# Side-chain requirements of a minibinder against a mannose-specific PTS component

The surface covered by the binder is formed from helices, loops and a short stretch of strand, and it mixes exposed hydrophobic side chains with several positively charged ones. It belongs to the PTS system mannose-specific EIIBCA component of Candidatus Cloacimonadota. The binder is a 64-residue minibinder that meets this surface with two helices. All structures and binding effects described here are model predictions, and experiments might show something different.

Target sequence: MNRLIEPELVKIVNSFDSKNDCLAYMVGLLAESGCLNKPDRFLAAVKGREEIMSTGIGKGVALPHARDLTVNALKMAVCVIRQPLDFMSVDNLPVQLVFMIAVPQDLNKEYMKILRILAEYLRDNDRRQNLINARDEEELYNEVQHIEETMFNALTI

Starting design: SVSISKLPPEEQAIVRMLARDVADFLERSREARERGEGLSPEEDRENEENIVMELIITLEFPFG

A model of the two together, with the target as the first chain:
Amino acid sequence: MNRLIEPELVKIVNSFDSKNDCLAYMVGLLAESGCLNKPDRFLAAVKGREEIMSTGIGKGVALPHARDLTVNALKMAVCVIRQPLDFMSVDNLPVQLVFMIAVPQDLNKEYMKILRILAEYLRDNDRRQNLINARDEEELYNEVQHIEETMFNALTI
Amino acid sequence: SVSISKLPPEEQAIVRMLARDVADFLERSREARERGEGLSPEEDRENEENIVMELIITLEFPFG
Repeated sequence: MNRLIEPELVKIVNSFDSKNDCLAYMVGLLAESGCLNKPDRFLAAVKGREEIMSTGIGKGVALPHARDLTVNALKMAVCVIRQPLDFMSVDNLPVQLVFMIAVPQDLNKEYMKILRILAEYLRDNDRRQNLINARDEEELYNEVQHIEETMFNALTI
Repeated sequence: SVSISKLPPEEQAIVRMLARDVADFLERSREARERGEGLSPEEDRENEENIVMELIITLEFPFG
């Protein structure tokens, strides 16, 4: 089964030294899942996208991503960071919740739908706090499955 | 949609900054294309459309 979010892509980390360390860590998760043919190229693409306009969209949330021809499956990694990280977010607040999205070149429409659904889901403070306050990765994964379920229901043909 | 004039001044400044960042990218993309340094016309257009849509989503998230 080709899932958007796998248990191995859902992590709780105490802290990162920098935004770039966070990005590299999450690209590493996606690389281990097998969806990145060239992880270094994908990381460069993610950093390039960040340079245009931070994906720290506010309220402690960041959505780093890249679309690239070397991405072979649409995947999402989720990280909760215990110690809030400076992500140069648009509202100048530190980030505790990061969703990294690896986008195949030919799945742009699907990516844009996922991004809209994810952003709308996370506007609700209770939903953000449920994720941030997860006690361990099993609990976090269970909460993340609610998001994935919402995405699939909204994408039903 | 978001009415910028009804936001607090600090949030208005954020909106203007984000719009400027996107405008700067679109200008750089156009200039690179004019120098023959762009991607294909289709890829450039899709990237430009994506960043504009991402701006809209980003503006709607904290303020909408």

Each trial applies its edits to the running best, initially the starting design, and is compared with it.

## 1. F25R and I51P

Binder Phe25, in the first helix, rests against target Ile52, while binder Ile51, in the second, lies against target Arg49 and Ile52. Together, F25R and I51P are predicted to impair binding severely, and neither is kept. The variant has no reliable placement on the target. Proline probably distorts the helix, and arginine brings a charge to a hydrophobic contact, so either could be responsible.

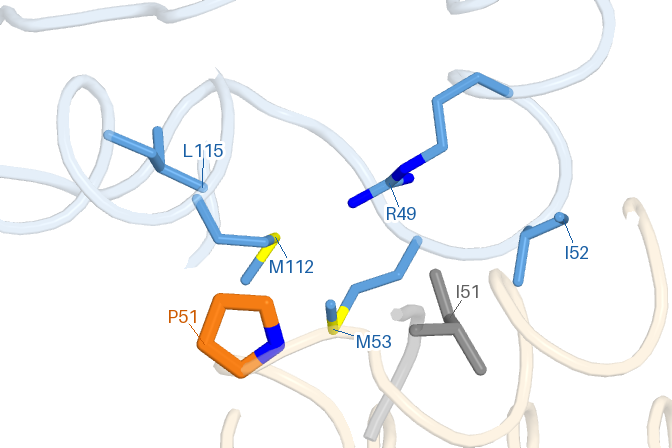
I51P, overlaid on the earlier design's pose, with the old side chain in gray, the new one in orange and target Arg49, Ile52 and Met53 in blue. In every panel, a dashed line is a polar contact in that particular model; some don't hold up in repeat predictions, and the text doesn't count them.

## 2. I51W and P62E

I51W enlarges the side chain facing target Arg49 and Ile52, and P62E replaces a proline that only grazes target Ile57 and Lys59. The pair is predicted to impair binding greatly and is discarded. Binder Trp51 keeps both partners and adds target Met53, which loses its contacts with binder Val22 and Leu55. Binder Glu62 lies against the like-charged target Asp91. Crowding and repulsion may both contribute.

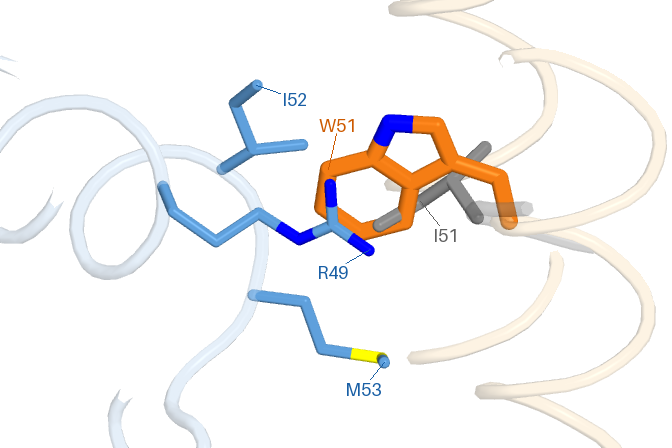
I51W beside target Arg49, Ile52 and Met53.

## 3. E54F and G64D

Binder Glu54 forms a salt bridge with target Arg49, hydrogen-bonds to target His65 and Tyr111, and touches target Leu115. The backbone of the binder's terminal Gly64 hydrogen-bonds to target Arg123. Introducing E54F and G64D is predicted to impair binding sharply, so the running best stands. No dependable complex emerges. A phenyl ring cannot supply any of the glutamate's polar bonds, which is a plausible cause, although G64D may share the blame.

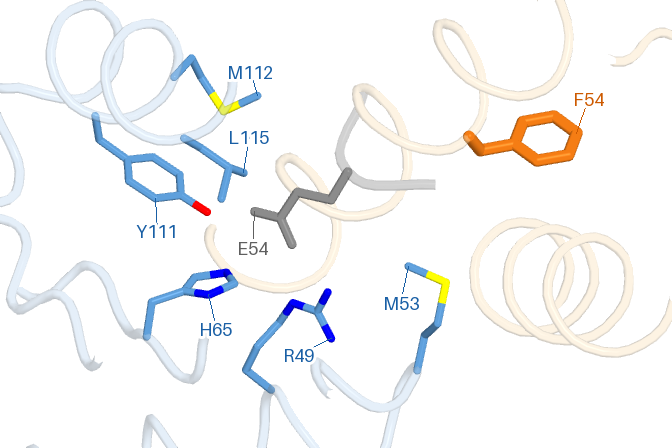
E54F, overlaid on the earlier design's pose, with target Arg49, His65, Tyr111 and Leu115.

## 4. D21F and E54Q

D21F alters a first-helix residue in marginal contact with target Ile52, and E54Q neutralizes the glutamate held by target Arg49, His65 and Tyr111. This combination is predicted to impair binding heavily and is dropped. Where the variant sits is uncertain. Glutamine preserves the shape of glutamate but cannot form a salt bridge, so the charge may matter, though the effect of binder Phe21 cannot be separated.

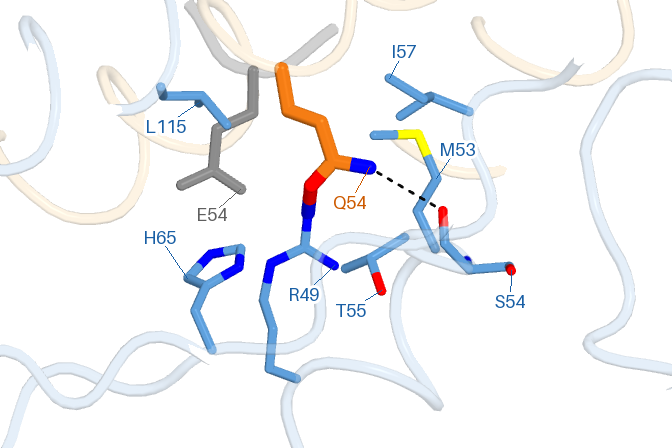
E54Q among target Arg49, Met53, Thr55 and His65.

## 5. S3D and L55A

Binder Ser3 lies in a loop without a stable target contact, whereas binder Leu55, in the second helix, meets target Met53. S3D with L55A is predicted to improve binding, and both edits enter the running best.

Binder Asp3 still has no lasting partner, and binder Ala55 still reaches target Met53. Elsewhere, binder Asp21 replaces Val22 against that methionine, binder Glu43 gains a hydrogen bond to target Gln105, and binder Leu18 leaves target Val90. The smaller alanine may let the helices settle differently, but neither edit is tested alone.

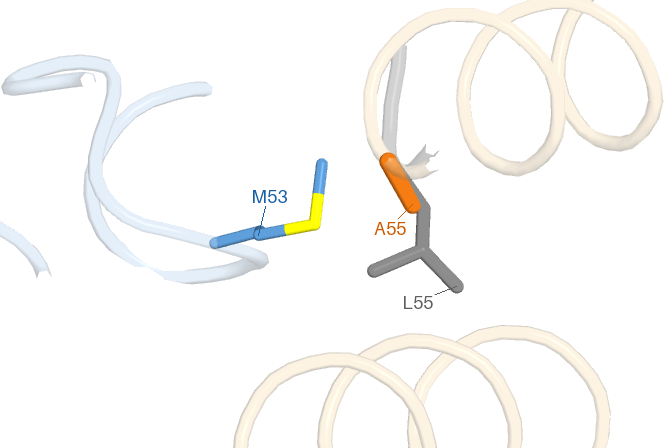
L55A next to target Met53.

## 6. E46I and I51R

In the second helix, binder Glu46 forms a salt bridge with target Arg67 and touches target Asn108, while binder Ile51 contacts target Arg49 and Ile52. E46I and I51R are jointly predicted to impair binding by a wide margin and are not retained. The binder cannot be placed with confidence. A salt bridge is removed, and the new arginine would sit near target Arg49, where repulsion is likely.

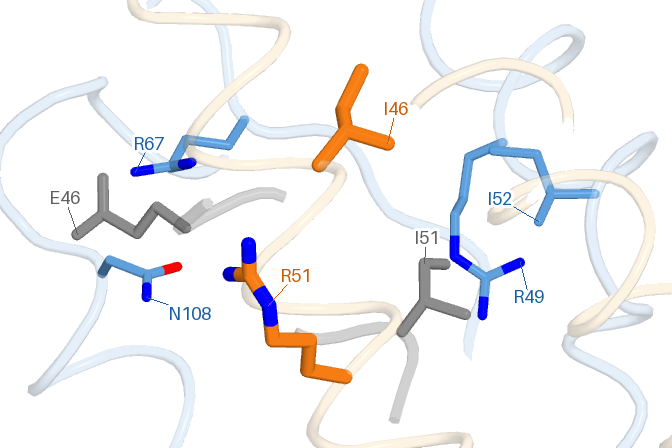
E46I and I51R, overlaid on the earlier design's pose, with target Arg49, Ile52, Arg67 and Asn108.

## 7. E46S and T58F

E46S shortens the residue paired with target Arg67, and T58F replaces a second-helix threonine that touches target Ile57 and Val90. Predicted binding is essentially unchanged, and the running best stays. Binder Ser46 hydrogen-bonds to target Arg67, while binder Phe58 spreads across target Met53, Thr55, Ile57 and Leu115. Both positions may be tolerant, or a gain at one may offset a loss at the other.

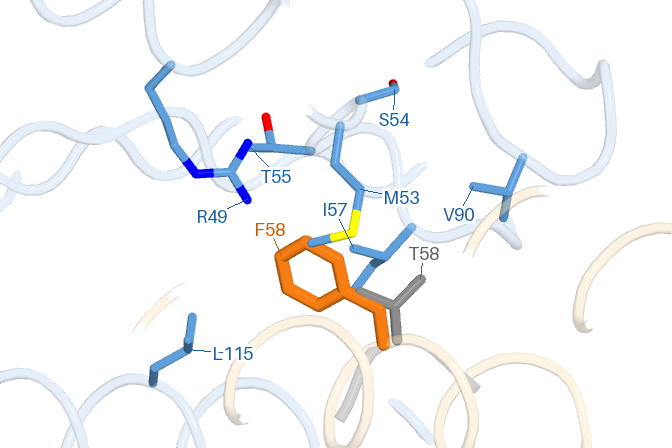
T58F with target Met53, Thr55, Ile57, Val90 and Leu115.

## 8. F25M and G64D

F25M exchanges the ring on target Ile52 for a flexible chain. G64D changes the terminal glycine, which in the running best only brushes target Arg123. The two are predicted to impair binding severely and are set aside. Without a trustworthy pose, contacts cannot explain the result. G64D has now appeared in two poor variants, but each also alters another interface residue.

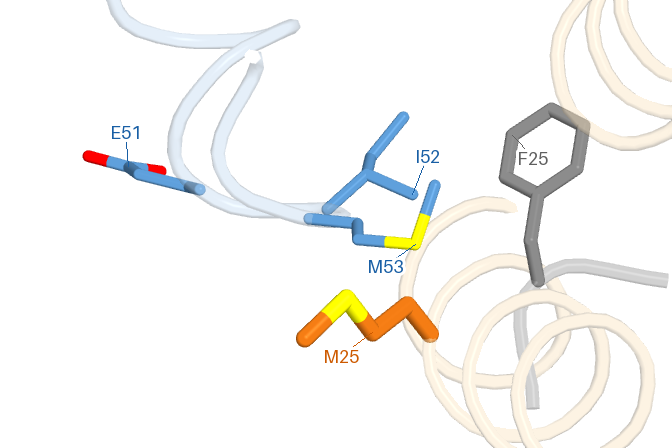
F25M near target Glu51, Ile52 and Met53.

## 9. P62L

Binder Pro62, at the end of the second helix, makes only glancing contact with target Ile57 and Lys59. On its own, P62L is predicted to improve binding, and it is carried forward.

Binder Leu62 lies against target Gly58 and Lys59, and binder Phe61 gains a backbone hydrogen bond to that lysine, although binder Thr58 loses target Val90. Leucine offers a longer nonpolar side chain and restores the backbone NH that proline lacks, which probably helps the helix end fit the target loop.

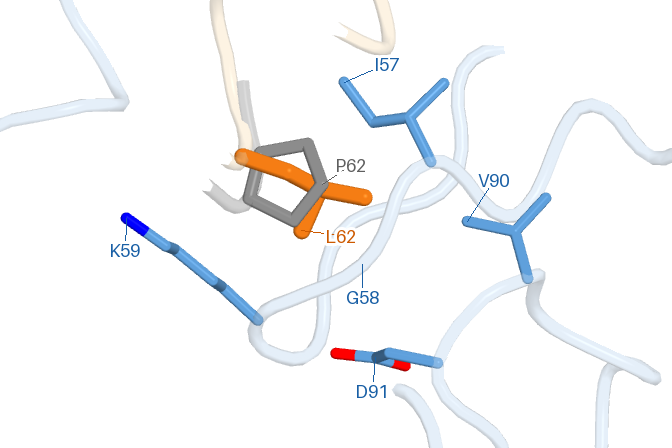
P62L beside target Ile57, Gly58, Lys59 and Asp91.

## 10. D21G and E54R

D21G removes a side chain that now touches target Met53, and E54R reverses the charge facing target Arg49, His65 and Tyr111. These edits are predicted to impair binding greatly, and both are rejected. Binder Arg54 touches target His65 but sits close to the positive target Arg49, with the former polar bonds gone. Binder Gly21 scarcely reaches target Ile52, and binder Ile51 shifts from its usual partners to target Met53. Repulsion is a likely cause, and glycine may also loosen the first helix.

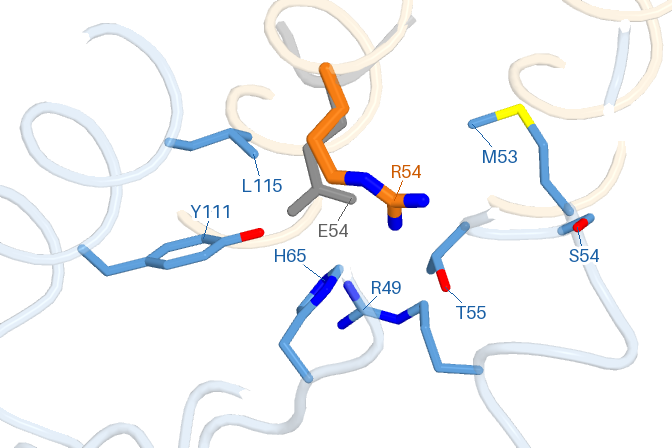
E54R among target Arg49, His65, Tyr111 and Leu115.

## 11. I57S

Binder Ile57, in the second helix, rests on Leu115 and Arg116 of a target helix. The single edit I57S is predicted to impair binding drastically, so isoleucine stays. No reliable bound arrangement remains. Serine is small and polar, and presumably cannot cover the leucine and the aliphatic stem of the arginine. Here the loss can be assigned to one position.

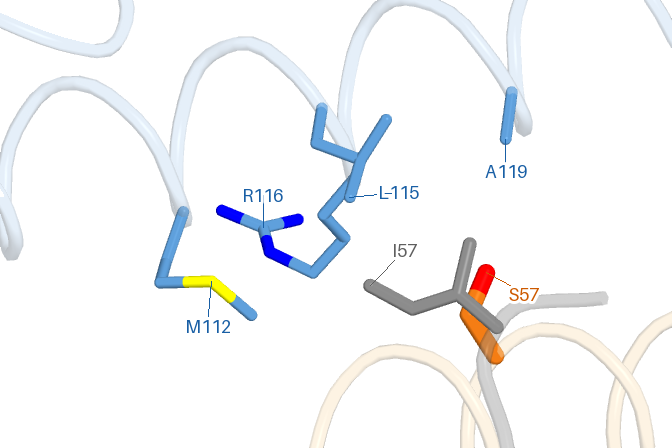
I57S, overlaid on the earlier design's pose, with target Met112, Leu115, Arg116 and Ala119.

## 12. E54T and A55F

E54T shortens the residue bonded to target Arg49, His65 and Tyr111, while A55F enlarges its neighbor on target Met53. The pair is predicted to impair binding and is not adopted. Binder Thr54 makes only faint contacts, apparently being too short to reach the polar partners. Binder Phe55 keeps target Met53, and binder Leu18 regains target Val90. The missing polar bonds are the likelier cause, though bulk at binder position 55 may contribute.

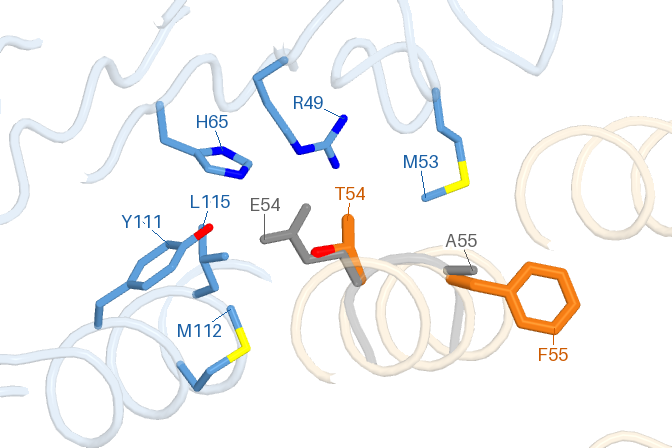
E54T and A55F with target Arg49, Met53, His65 and Tyr111.

## 13. E46I and L59I

E46I replaces the glutamate that forms a salt bridge with target Arg67, and L59I changes a second-helix residue with no persistent target contact. Together they are predicted to improve binding, and the variant becomes the running best.

Binder Ile46 lies against target Arg67 and Asn108, and binder Glu43 takes over the salt bridge, so the design seems to gain nonpolar packing while keeping a charge pair. Binder Ile59 has no stable partner but could act indirectly. In hindsight, I51R is the more probable source of the loss in trial 6.

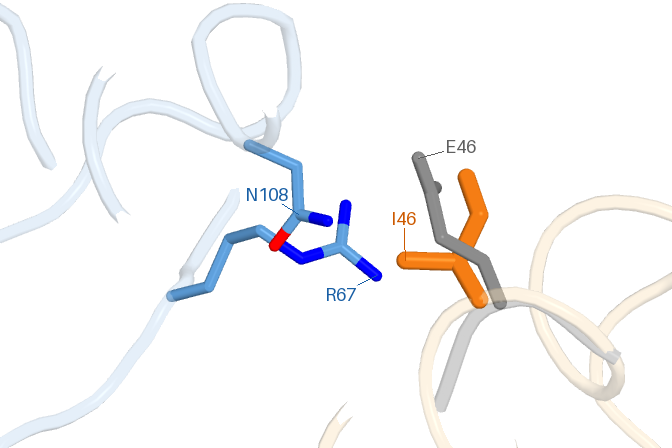
E46I beside target Arg67 and Asn108.

## 14. N47W and F61I

Binder Asn47 hydrogen-bonds to target Arg67. Further along the second helix, binder Phe61 fills a pocket between a target loop (Ile57, Gly58, Lys59, Val61) and a target helix (Ala119, Leu122, Arg123). Combining N47W and F61I is predicted to impair binding, and neither is kept.

Binder Trp47 trades the hydrogen bond for contact with target Ile52. Binder Ile61 keeps the backbone bond to target Lys59 but packs only against target Ala119 and Arg123. Both an underfilled pocket and a looser hold on target Arg67 could matter.

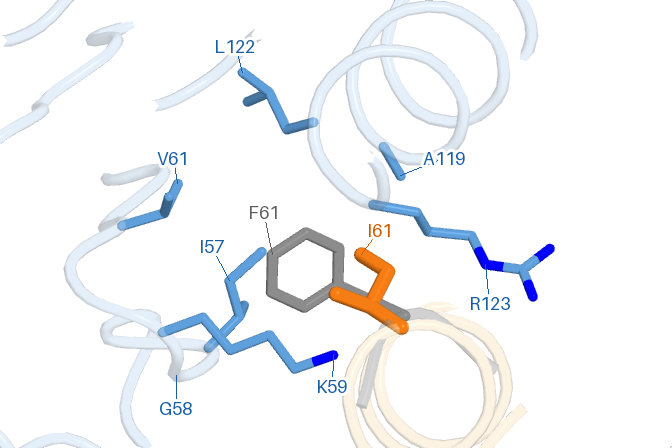
F61I with target Ile57, Lys59, Val61, Ala119, Leu122 and Arg123.

## 15. E54Q and F61A

E54Q removes the charge paired with target Arg49, and F61A takes the ring out of the pocket between the target's loop and helix. The edits are predicted to impair binding severely, leaving the running best in place. Binder Gln54 moves to target Met53 and Thr55, and binder Ala61 retains only its backbone bond to target Lys59. Binder Asn50 picks up target Arg49 and His65, while several first-helix contacts disappear. This rearrangement apparently cannot compensate for the two lost side chains.

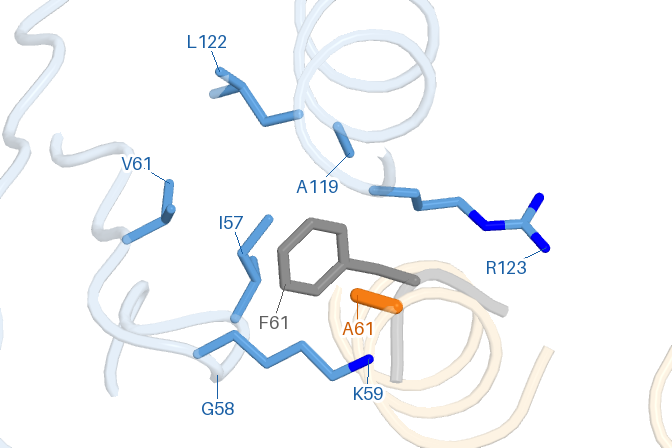
F61A with target Ile57, Lys59, Val61, Ala119, Leu122 and Arg123.

## 16. I14L

Binder Ile14, in the first helix, touches the target loop at Val90 and Asp91. I14L is predicted to leave binding about the same and is not carried forward. Leucine reaches the same partners, which suggests that this site accepts either branching pattern in a hydrophobic side chain of this size.

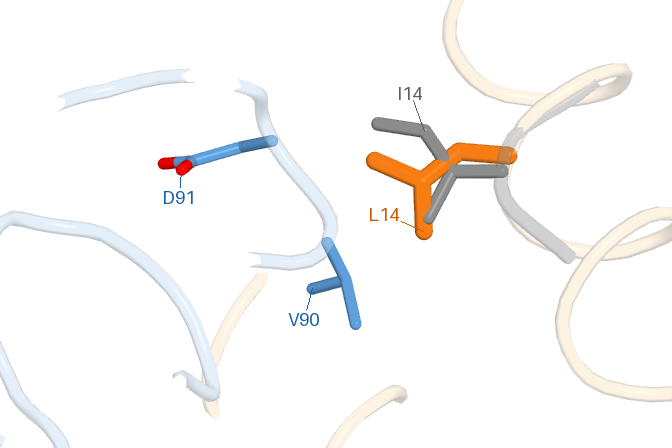
I14L beside target Val90 and Asp91.

## 17. V52I and M53Q

In the second helix, binder Val52 has no consistent target partner, and binder Met53 lies against target Met112. With V52I and M53Q, predicted binding hardly changes, and the running best is retained. Binder Ile52 remains without a partner. Binder Gln53 keeps target Met112 and adds a hydrogen bond to target Arg116, whose benefit may be cancelled by the cost of drawing polar groups out of water.

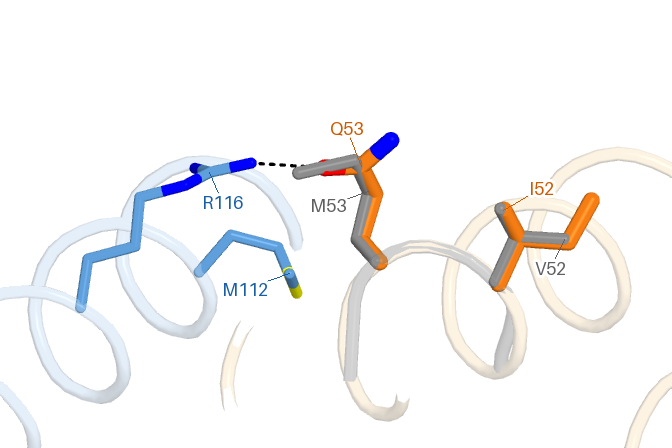
M53Q and V52I with target Met112 and Arg116.

## 18. D21P and F61L

D21P changes the first-helix residue resting on target Met53, and F61L makes the pocket-filling aromatic residue aliphatic. This pairing is predicted to impair binding greatly and is discarded. Binder Pro21 still touches target Met53. Binder Leu61 keeps target Ile57, Leu122 and Arg123 and the backbone bond to target Lys59, but loses the rest of the pocket. Incomplete filling and proline strain in the helix are both reasonable explanations.

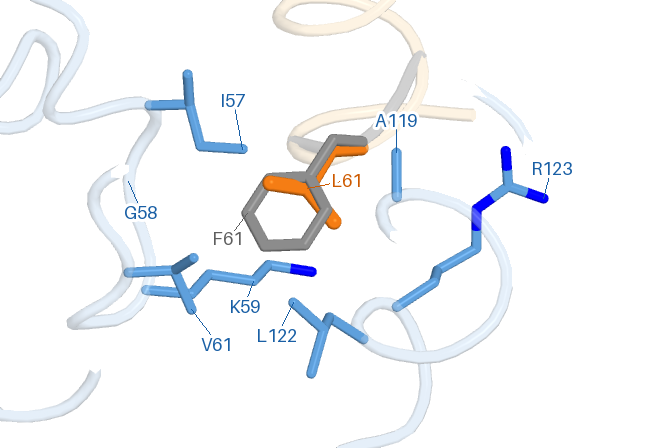
F61L with target Ile57, Lys59, Val61, Ala119, Leu122 and Arg123.

## The resulting design and the target's preferences

The best design overall is that of trial 13, which carries S3D, E46I, L55A, L59I and P62L. Together these edits are predicted to improve binding greatly over the start, and the interface is modelled with confidence.

Final design: SVDISKLPPEEQAIVRMLARDVADFLERSREARERGEGLSPEEDRINEENIVMEAIITIEFLFG

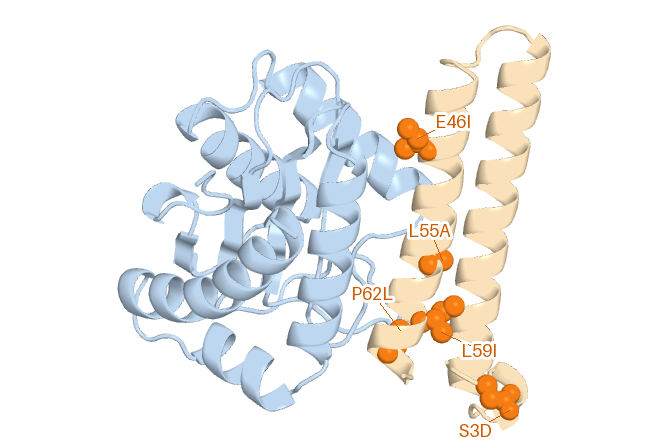
The whole final complex, with the target in pale blue, the binder in pale orange and the side chains that differ from the start as orange spheres.

The predictions favor an interface carried mainly by the binder's second helix. Position 57 needs a hydrophobic side chain such as isoleucine against target Leu115 and Arg116, as a single edit indicates. Position 54 favors glutamate, which has the charge and reach for target Arg49, His65 and Tyr111. Position 61 favors phenylalanine, which fills its pocket more fully than isoleucine, leucine or alanine, and position 51 favors isoleucine against target Arg49 and Ile52. The evidence at these last three positions is consistent, but comes entirely from paired edits.

Around this core, the predictions favor leucine at binder position 62 and, less certainly, alanine at 55 and isoleucine at 46, with binder Glu43 pairing with target Arg67. Binder positions 14, 52, 53 and 58 appear to allow some variation, whereas binder Phe25, Asn47 and Gly64 are safest left alone. The features to avoid, judging by the variants with weaker predicted binding, are proline within a helix, positive charge beside target Arg49, negative charge beside target Asp91, and smaller side chains at binder positions 54, 57 and 61.